Side-chain substitutions in a minibinder against a deazaflavin-dependent oxidoreductase

The starting design was a 64-residue minibinder that laid a set of β-strands and a helix against a nitroreductase family deazaflavin-dependent oxidoreductase. All structures were predicted, and all effects on binding were computed from them rather than measured.

Target sequence: MSPEQPTPRKPPSQIPSDMNAFNRKVIDDFRANRGHLTGPLAGRTLMLLTTTGAKSGKERIAVLGFGKDGDRYVVIASGNGAPSHPAWYLNLQARPIATVEVGPDKFKARARTARPEERDALKRLVPYIEQQQTLTKREIPIVVLER

Starting binder: DNDDDVTLLAIMYLGDDTIIIFIKGDYVYFVAIDKDGKPKVYPVPRSDFTKEELEDIASSRLSQ

This is the structural model for those sequences.
């Protein structure tokens, strides 16, 4: 018995127009299917991370790969390999509380940046950081999220 | 007619996947390449996007 795959459609999205359309489509797909993505990302396990802008008060939703270590989730602030930190990471530096969605679960988590001595161990949970680090001279932060 | 032209909109990295987004003809193509290099290709009608949405996707590439 296969779930019906949603087709692309006009979403009733709460995402502001300044988020890119790809992220909006992934978020709508994620929520409509309890985290079971369709289309090009079918079979992937991804996280939605909602942070709040320190200046604007505006929520941002990031679509992220993640690693898991017990009750902790581990993400990287790659920003697509950009030379600057992504806005969601800056939001967490100012306000370290986020809403996490993984599969059907939705919960609040406290965020912190991994300390230098933690990075080697945490990279094993998010090994794709190695390739993405080649895209930028900025040291990509590893972020730990605890519910 | 520009059906043979390809316009790259973005290359994105999402966990172990590389996502390539481009326009060809009446479609926006989303190509997800996994860690083993295996692609999945999903065409979406270009009409599902406004011009502003396509420019927004592309601007993430240009702001780098």
């Amino acid at each position: 018995m296969s779930p019906e795959q949603p087709t692309p459609r006009k979403p009733p999205s709460q995402i502001p127009s300044d988020m890119n359309a790809f992220n909006r489509k992934v978020i709508d797909d994620f929520r409509a299917n309890r985290g079971h993505l369709t289309g090009p990302l079918a079979g992937r396990t991804l996280m939605l991370l909602t942070t709040t802008g320190a200046k604007s008060g505006k929520e941002r939703i990031a679509v992220l790969g993640f690693g898991k270590d017990g009750d902790r989730y581990v993400v990287i602030a790659s920003g697509n390999g950009a030379p600057s930190h992504p806005a969601w990471y800056l939001n967490l530096q100012a306000r370290p509380i986020a809403t996490v969605e993984v599969g059907p679960d939705k919960f609040k988590a406290r965020a912190r940046t991994a300390r230098p001595e933690e990075r080697d161990a945490l990279k094993r949970l998010v090994p794709y950081i190695e390739q993405q680090q080649t895209l930028t001279k900025r040291e990509i932060p590893i972020v730990v999220l605890e519910r | 007619d520009n059906d043979d032209d390809v316009t790259l909109l973005a290359i994105m990295y999402l966990g172990d996947d590389t996502i390539i987004i481009f326009i060809k003809g009446d479609y926006v193509y989303f190509v997800a390449i996994d860690k083993d290099g295996k692609p999945k290709v999903y065409p979406v009608p270009r009409s599902d996007f406004t011009k502003e949405e396509l420019e927004d996707i592309a601007s993430s590439r240009l702001s780098q």

The binder's first strand formed backbone hydrogen bonds to target Asn80 through Ile11 and Tyr13, and placed Leu14 among target Leu41, Leu46, Val63 and Leu64. Binder Met12, Ile19, Ile21 and Phe30 surrounded target Phe22, while binder Phe30, Ala32 and Tyr42 covered target Pro40. Binder Asp17 formed a salt bridge with target Arg44, and the binder helix lay along target Asn20 and Ala21. Each variant was built on, and compared with, the current lead, initially this design.

(1) With A32P/D34E, predicted affinity diminished. Both positions lie in the binder's third strand. Pro32 kept alanine's contact with target Pro40, and the longer Glu34 made a salt bridge with target Arg44, which aspartate had only grazed. However, the binder moved: its Ile21 left target Phe22, and its Lys40 lost a hydrogen bond to the backbone of target Ala42. Proline lacks an amide hydrogen and may have distorted the strand enough to outweigh the new charge pair.

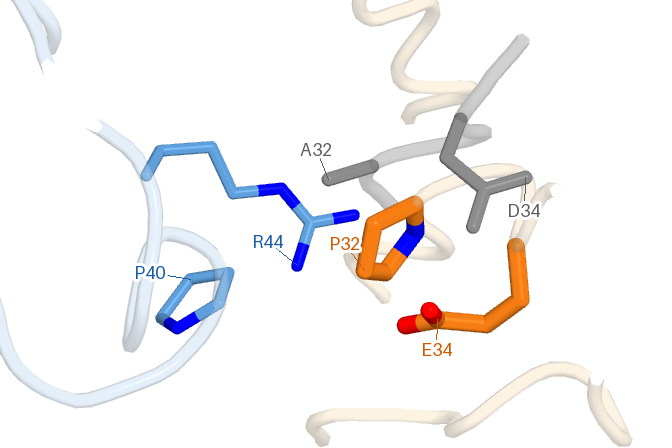
A32P/D34E beside target Pro40 and Arg44, with old side chains in gray, new ones in orange and target residues in blue. Throughout, dashed lines are the polar contacts of just the one model drawn; only those that persist from model to model count as bonds in the text.

(2) The D16L/D48S variant was modelled to bind more weakly than the current lead. Leu16, in the loop after the first strand, rested against target Tyr128 as aspartate had. Ser48, in another loop, brushed target Lys25, where aspartate had made no stable contact. Removing negative charge near a basic surface may have been costly, but the contacts offered no clear explanation.

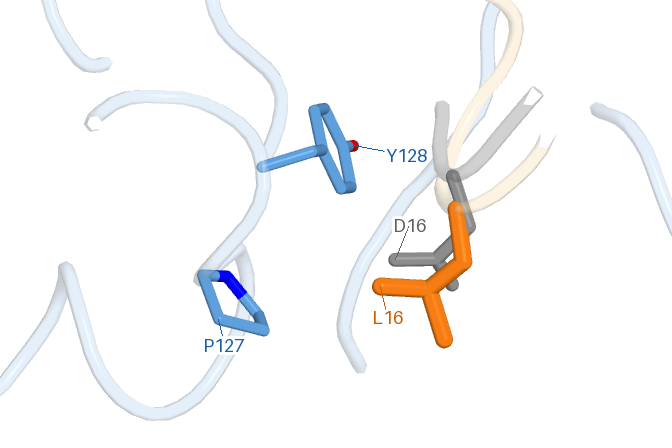
D16L with target Pro127 and Tyr128.

(3) L14I/L62G produced tighter predicted binding and became the current lead. In the first strand, Ile14 retained target Leu46 and Val63 and exchanged Leu41 and Leu64 for Phe22. Isoleucine is β-branched, which suits a strand, and remains hydrophobic enough for this patch. Near the binder's C-terminus, Leu62 had made no lasting contact, whereas Gly62 came lightly against target Gly79 and Pro86, perhaps because the tail was more flexible. The contributions could not be separated.

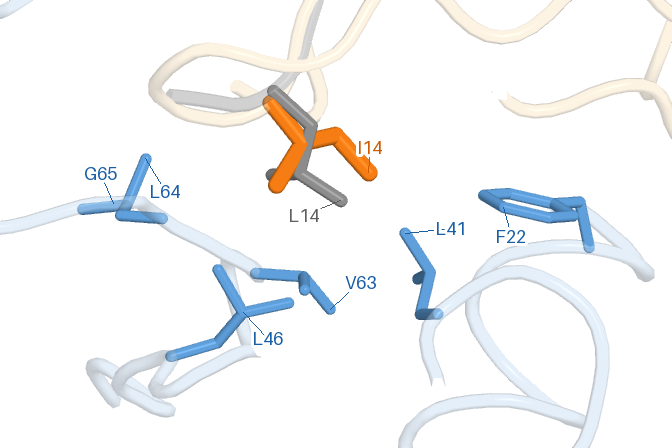
L14I among target Phe22, Leu41, Leu46, Val63, Leu64 and Gly65.

(4) I21W/F49E appeared to compromise predicted binding severely. No reliable placement of the binder was obtained, so the new contacts were unknown. In the lead, Ile21 of the second strand met target Phe22, and loop residue Phe49 lay against target Lys25. Tryptophan may have been too bulky for the cluster around Phe22, while glutamate, although opposite in charge to the lysine, removed an aromatic face from beside it.

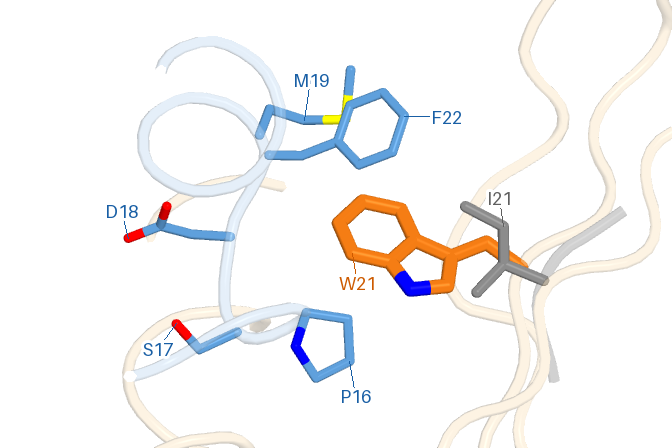
I21W near target Pro16, Ser17, Asp18, Met19 and Phe22.

(5) Y13M/F30Y lowered the computed affinity. Met13 preserved tyrosine's backbone hydrogen bond to target Asn80 and its packing with Asn80, Gln132 and Leu135. Tyr30, in the third strand, still met target Phe22 and Pro40. The losses lay elsewhere, in hydrogen bonds from binder Ser60 to target Asn20 and from binder Gln64 to target Gly79. A flexible chain replacing a ring, or a hydroxyl entering a nonpolar cluster, could have loosened the fit.

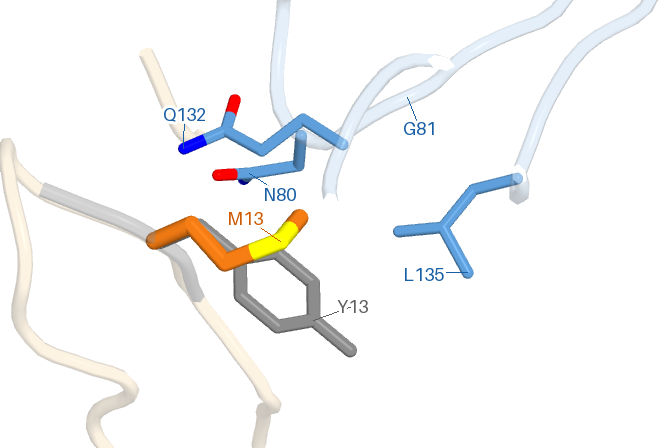
Y13M with target Asn80, Gly81, Gln132 and Leu135.

(6) When A32V/F49Y was introduced, predicted binding improved, and the variant became the current lead. Ala32 had by then only skimmed target Pro40; the larger Val32 made firm contact, plausibly filling a small gap with a residue well suited to a strand. Tyr49 kept an aromatic ring against target Lys25. Binder Ile14 lost its contact with target Phe22, while binder Lys40 no longer sat close to the like charge of target Arg44, which may also have helped.

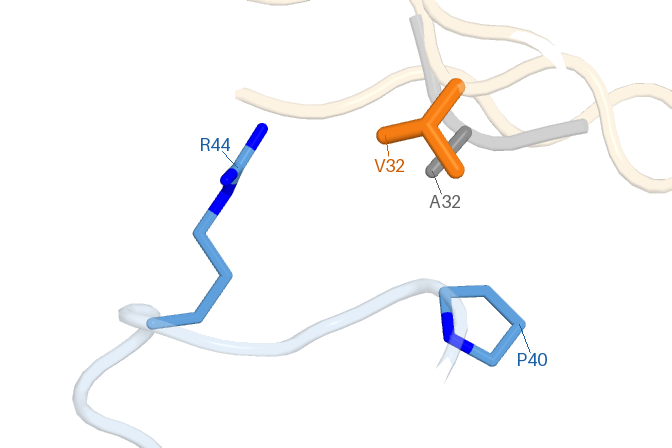
A32V beside target Pro40 and Arg44.

(7) For Y13M/T18F/V32F, predicted affinity fell sharply. Met13 again kept tyrosine's partners, and Phe18 in the second strand, like threonine, only grazed target Gln131. Phe32 reached beyond target Pro40 to Phe22 and Leu41, but the binder was displaced. Its Ile14 regained target Phe22, yet its Ile11 lost the backbone hydrogen bond to target Asn80 and its Ile19 left target Leu41. The ring at position 32 may have overfilled a space that accommodated valine.

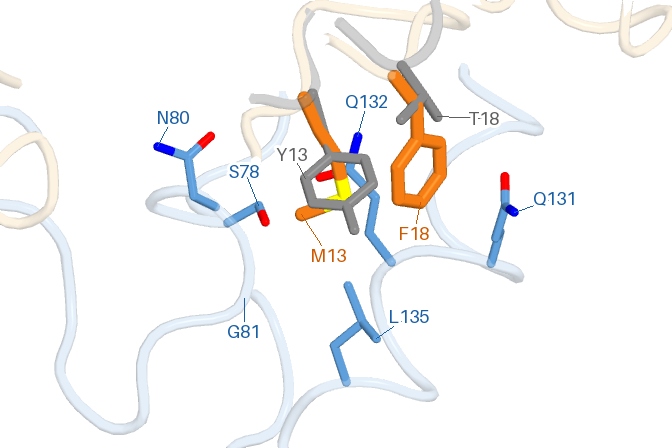
Y13M/T18F with target Ser78, Asn80, Gly81, Gln131, Gln132 and Leu135.

(8) The I11V/M12I variant was predicted to bind about as strongly as the current lead, and was not carried forward. In the first strand, Val11 retained the hydrogen bond to target Asn80, as expected for an interaction made by the backbone. Ile12 took over methionine's contact with target Phe22, which binder Ile14 also touched again. These exchanges between nonpolar residues left the interface chemistry essentially unchanged.

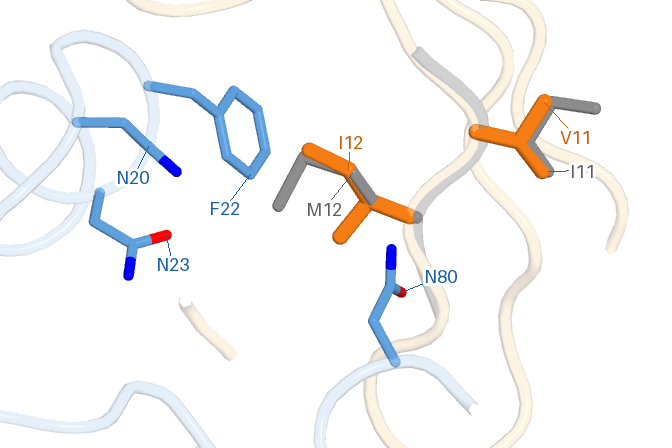
I11V/M12I with target Asn20, Phe22, Asn23 and Asn80.

(9) Y49S/Q64R produced weaker modelled binding. Ser49 was apparently too short to reach target Lys25 and made no stable contact. At the C-terminus, Gln64 had lightly touched target Asn23, Gly79, Asn80, Ala82, Ser84 and Pro86; Arg64 instead brushed target Arg60, Pro86 and Ala87, and the binder changed position. Losing the ring against the lysine was a plausible cause, although the added positive charge may have contributed.

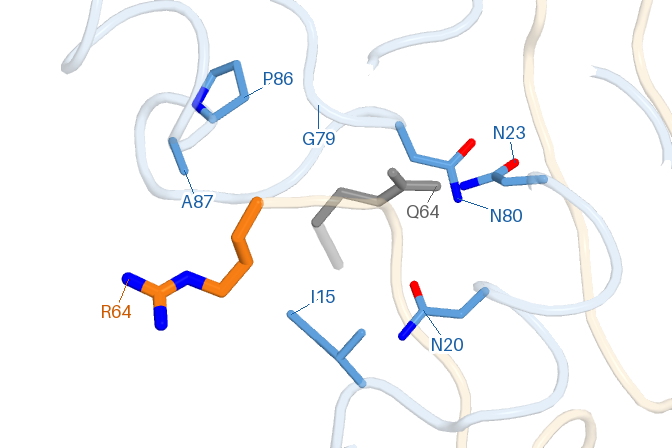
Q64R with target Ile15, Asn20, Asn23, Gly79, Asn80, Pro86 and Ala87.

(10) Y13L/I14V appeared to reduce predicted binding. Both substitutions shortened side chains on the first strand. Leu13 kept the backbone hydrogen bond to target Asn80 and the packing with Asn80 and Gln132, but no longer reached Leu135. Val14 held target Leu46 and lost Val63. The smaller residues presumably left these hydrophobic surfaces less well covered.

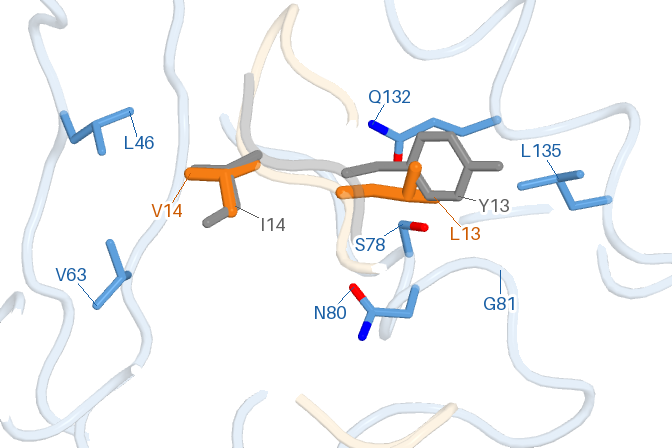
Y13L/I14V with target Leu46, Val63, Ser78, Asn80, Gly81, Gln132 and Leu135.

(11) The expected affinity was compromised by Y13F/Y42R. Phe13 reproduced tyrosine's contacts with target Asn80, Gln132 and Leu135, so these revealed no role for the hydroxyl. In the fourth strand, Tyr42 had covered target Gly39 and Pro40, whereas Arg42 met only Pro40. Binder Val32 gained target Leu41. A flat ring may fit this glycine–proline loop better than a flexible, charged chain, though neither substitution was tested alone.

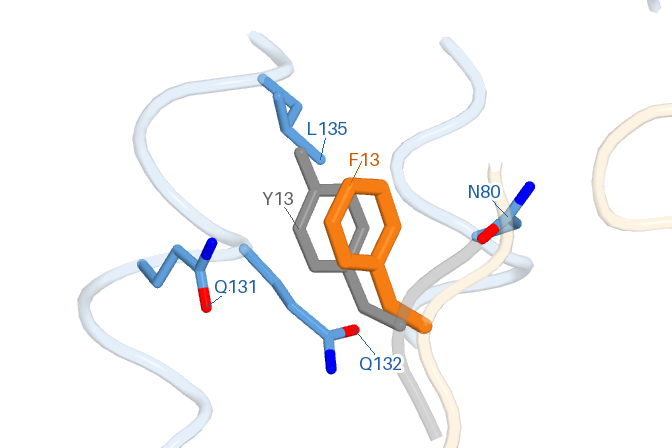
Y13F with target Asn80, Gln131, Gln132 and Leu135.

(12) When D17P/F30L/E53V was introduced, predicted binding declined steeply, and the binder could not be placed with confidence. In the lead, Asp17 at the start of the second strand paired with target Arg44, Phe30 met target Phe22 and Pro40, and helix residue Glu53 lay against target Ala21. Proline necessarily removed the salt bridge and may have strained the strand. Leucine changed the shape at position 30, and valine is a poor helix former, so several causes were possible.

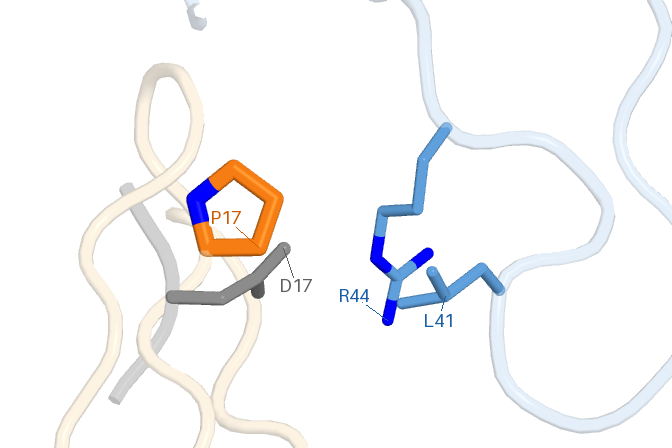
D17P beside target Leu41 and Arg44.

(13) M12Q/D16P/F30I improved predicted affinity and became the current lead. Gln12 gave up methionine's contact with target Phe22 and hydrogen-bonded to target Asn20 and Asn23, suggesting that an amide suited this polar edge. Pro16 stayed against target Tyr128 and may have stiffened the loop. Ile30 kept target Phe22 and Pro40, and its smaller size may have let neighbours settle closer: binder Ile19 gained target Phe22, and binder Val32 gained target Leu41. Binder Ile57 replaced Asp56 against target Asn20, and binder Ile11 lost its hydrogen bond to target Asn80. No substitution could be credited individually.

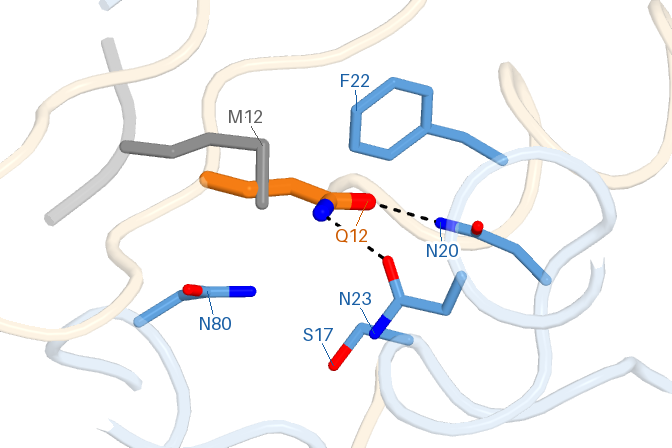
M12Q with target Ser17, Asn20, Phe22, Asn23 and Asn80.

(14) The D4N/R61K variant bound about as strongly as the current lead in the prediction, and was not retained. Position 4, in the N-terminal loop, stayed clear of the target as either residue. In the helix, Arg61 had made no stable contact, whereas Lys61 formed backbone-to-backbone hydrogen bonds with target Ile15 and Ser17. Binder Tyr42 also regained target Gly39. Why these additions brought no clear benefit was not evident.

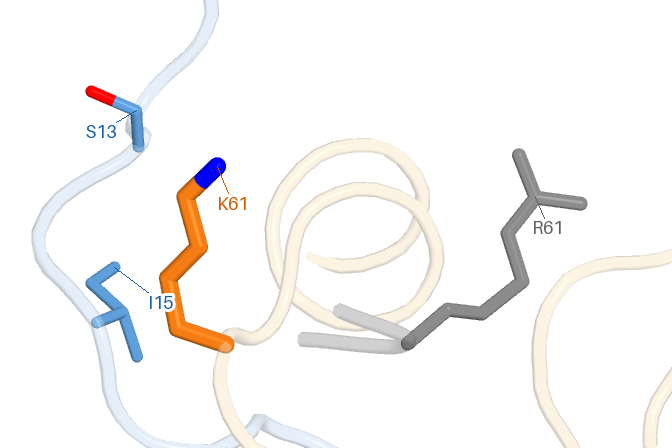
R61K near target Ser13 and Ile15, with the old binder superimposed on the new pose.

(15) G15A/I21T produced much weaker predicted binding, with no dependable model of the complex. Gly15, in the loop after the first strand, had formed a backbone hydrogen bond to target Gln132. Even a methyl group can obstruct a close approach or disfavor a backbone conformation open to glycine. Thr21 also replaced isoleucine with a smaller, polar residue beside target Phe22. Either change could have been responsible.

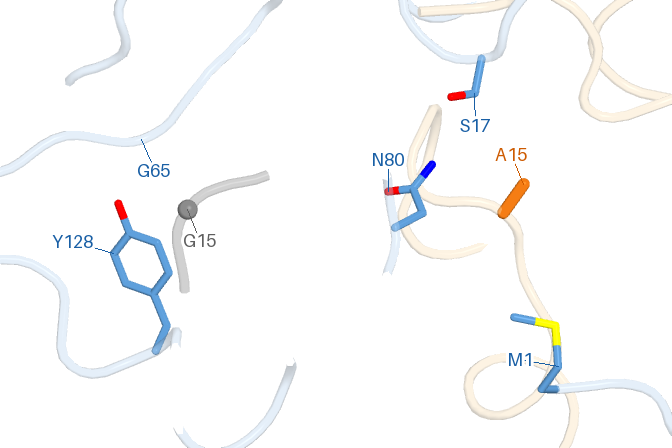
G15A with target Met1, Ser17, Gly65, Asn80 and Tyr128, shown with the variant superimposed on the earlier design's pose.

(16) D48W/Y49V/S63L appeared to weaken predicted binding. Asp48 had grazed target Lys25, whereas Trp48 brushed target Pro8, and Val49 lost tyrosine's contact with Lys25. In the tail, Leu63 made a backbone hydrogen bond to target Asn80 in place of serine's faint contact with target Ser17. The binder shifted, its Glu53 forming a salt bridge with target Lys25 and its Ile57 leaving target Asn20. As in variant 9, the decline accompanied loss of the ring at position 49, and the new polar contacts evidently did not compensate.

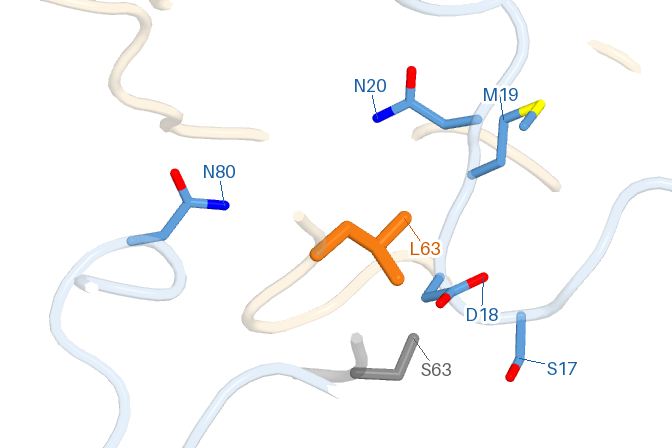
S63L with target Ser17, Asp18, Met19, Asn20 and Asn80, shown with the old binder superimposed on the new pose.

Variant 13 was the best design overall. It carried M12Q/L14I/D16P/F30I/A32V/F49Y/L62G, had a confidently modelled interface and was predicted to bind far better than the starting design.

Final binder: DNDDDVTLLAIQYIGPDTIIIFIKGDYVYIVVIDKDGKPKVYPVPRSDYTKEELEDIASSRGSQ

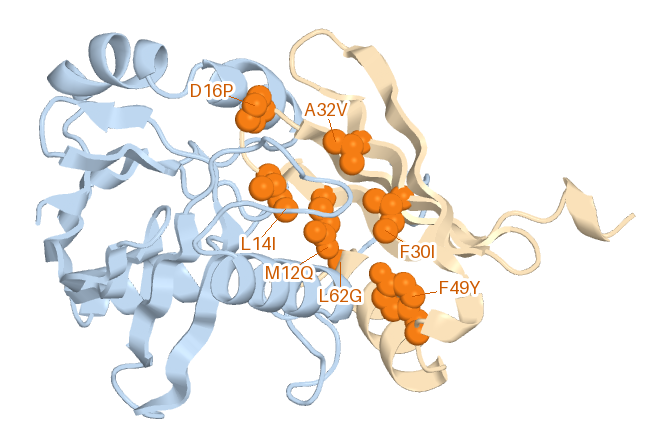
The whole final complex, with the target in pale blue, the binder in pale orange and side chains that differ from the start as orange spheres.

Because substitutions were always combined, the preferences at individual positions remained inferences. The predictions favored a compact hydrophobic surface over target Phe22, Pro40 and Leu41, supplied by binder Ile19, Ile21, Ile30 and Val32, together with binder Ile14 against target Leu46 and Val63. They favored aromatic residues around it: binder Tyr13 at target Asn80, Gln132 and Leu135, binder Tyr42 at target Pro40, and binder Tyr49 at target Lys25. The preferred turn used binder Gly15 to hydrogen-bond to target Gln132, binder Pro16 against target Tyr128 and binder Asp17 opposite target Arg44. Polar contacts completed the interface, with binder Gln12 at target Asn20 and Asn23, binder Ser60 at target Asn20 and binder Asp56 paired with target Arg24.

The predictions disfavored variants with proline at binder strand positions 17 or 32, bulky rings at 21 or 32, a polar residue at 21, alanine at 15, valine at 14, any tested replacement of Tyr13, or no ring at 42 or 49. Overall, they favored close fit around the hydrophobic patch, and an added peripheral salt bridge or hydrogen bond did not in itself raise the computed affinity.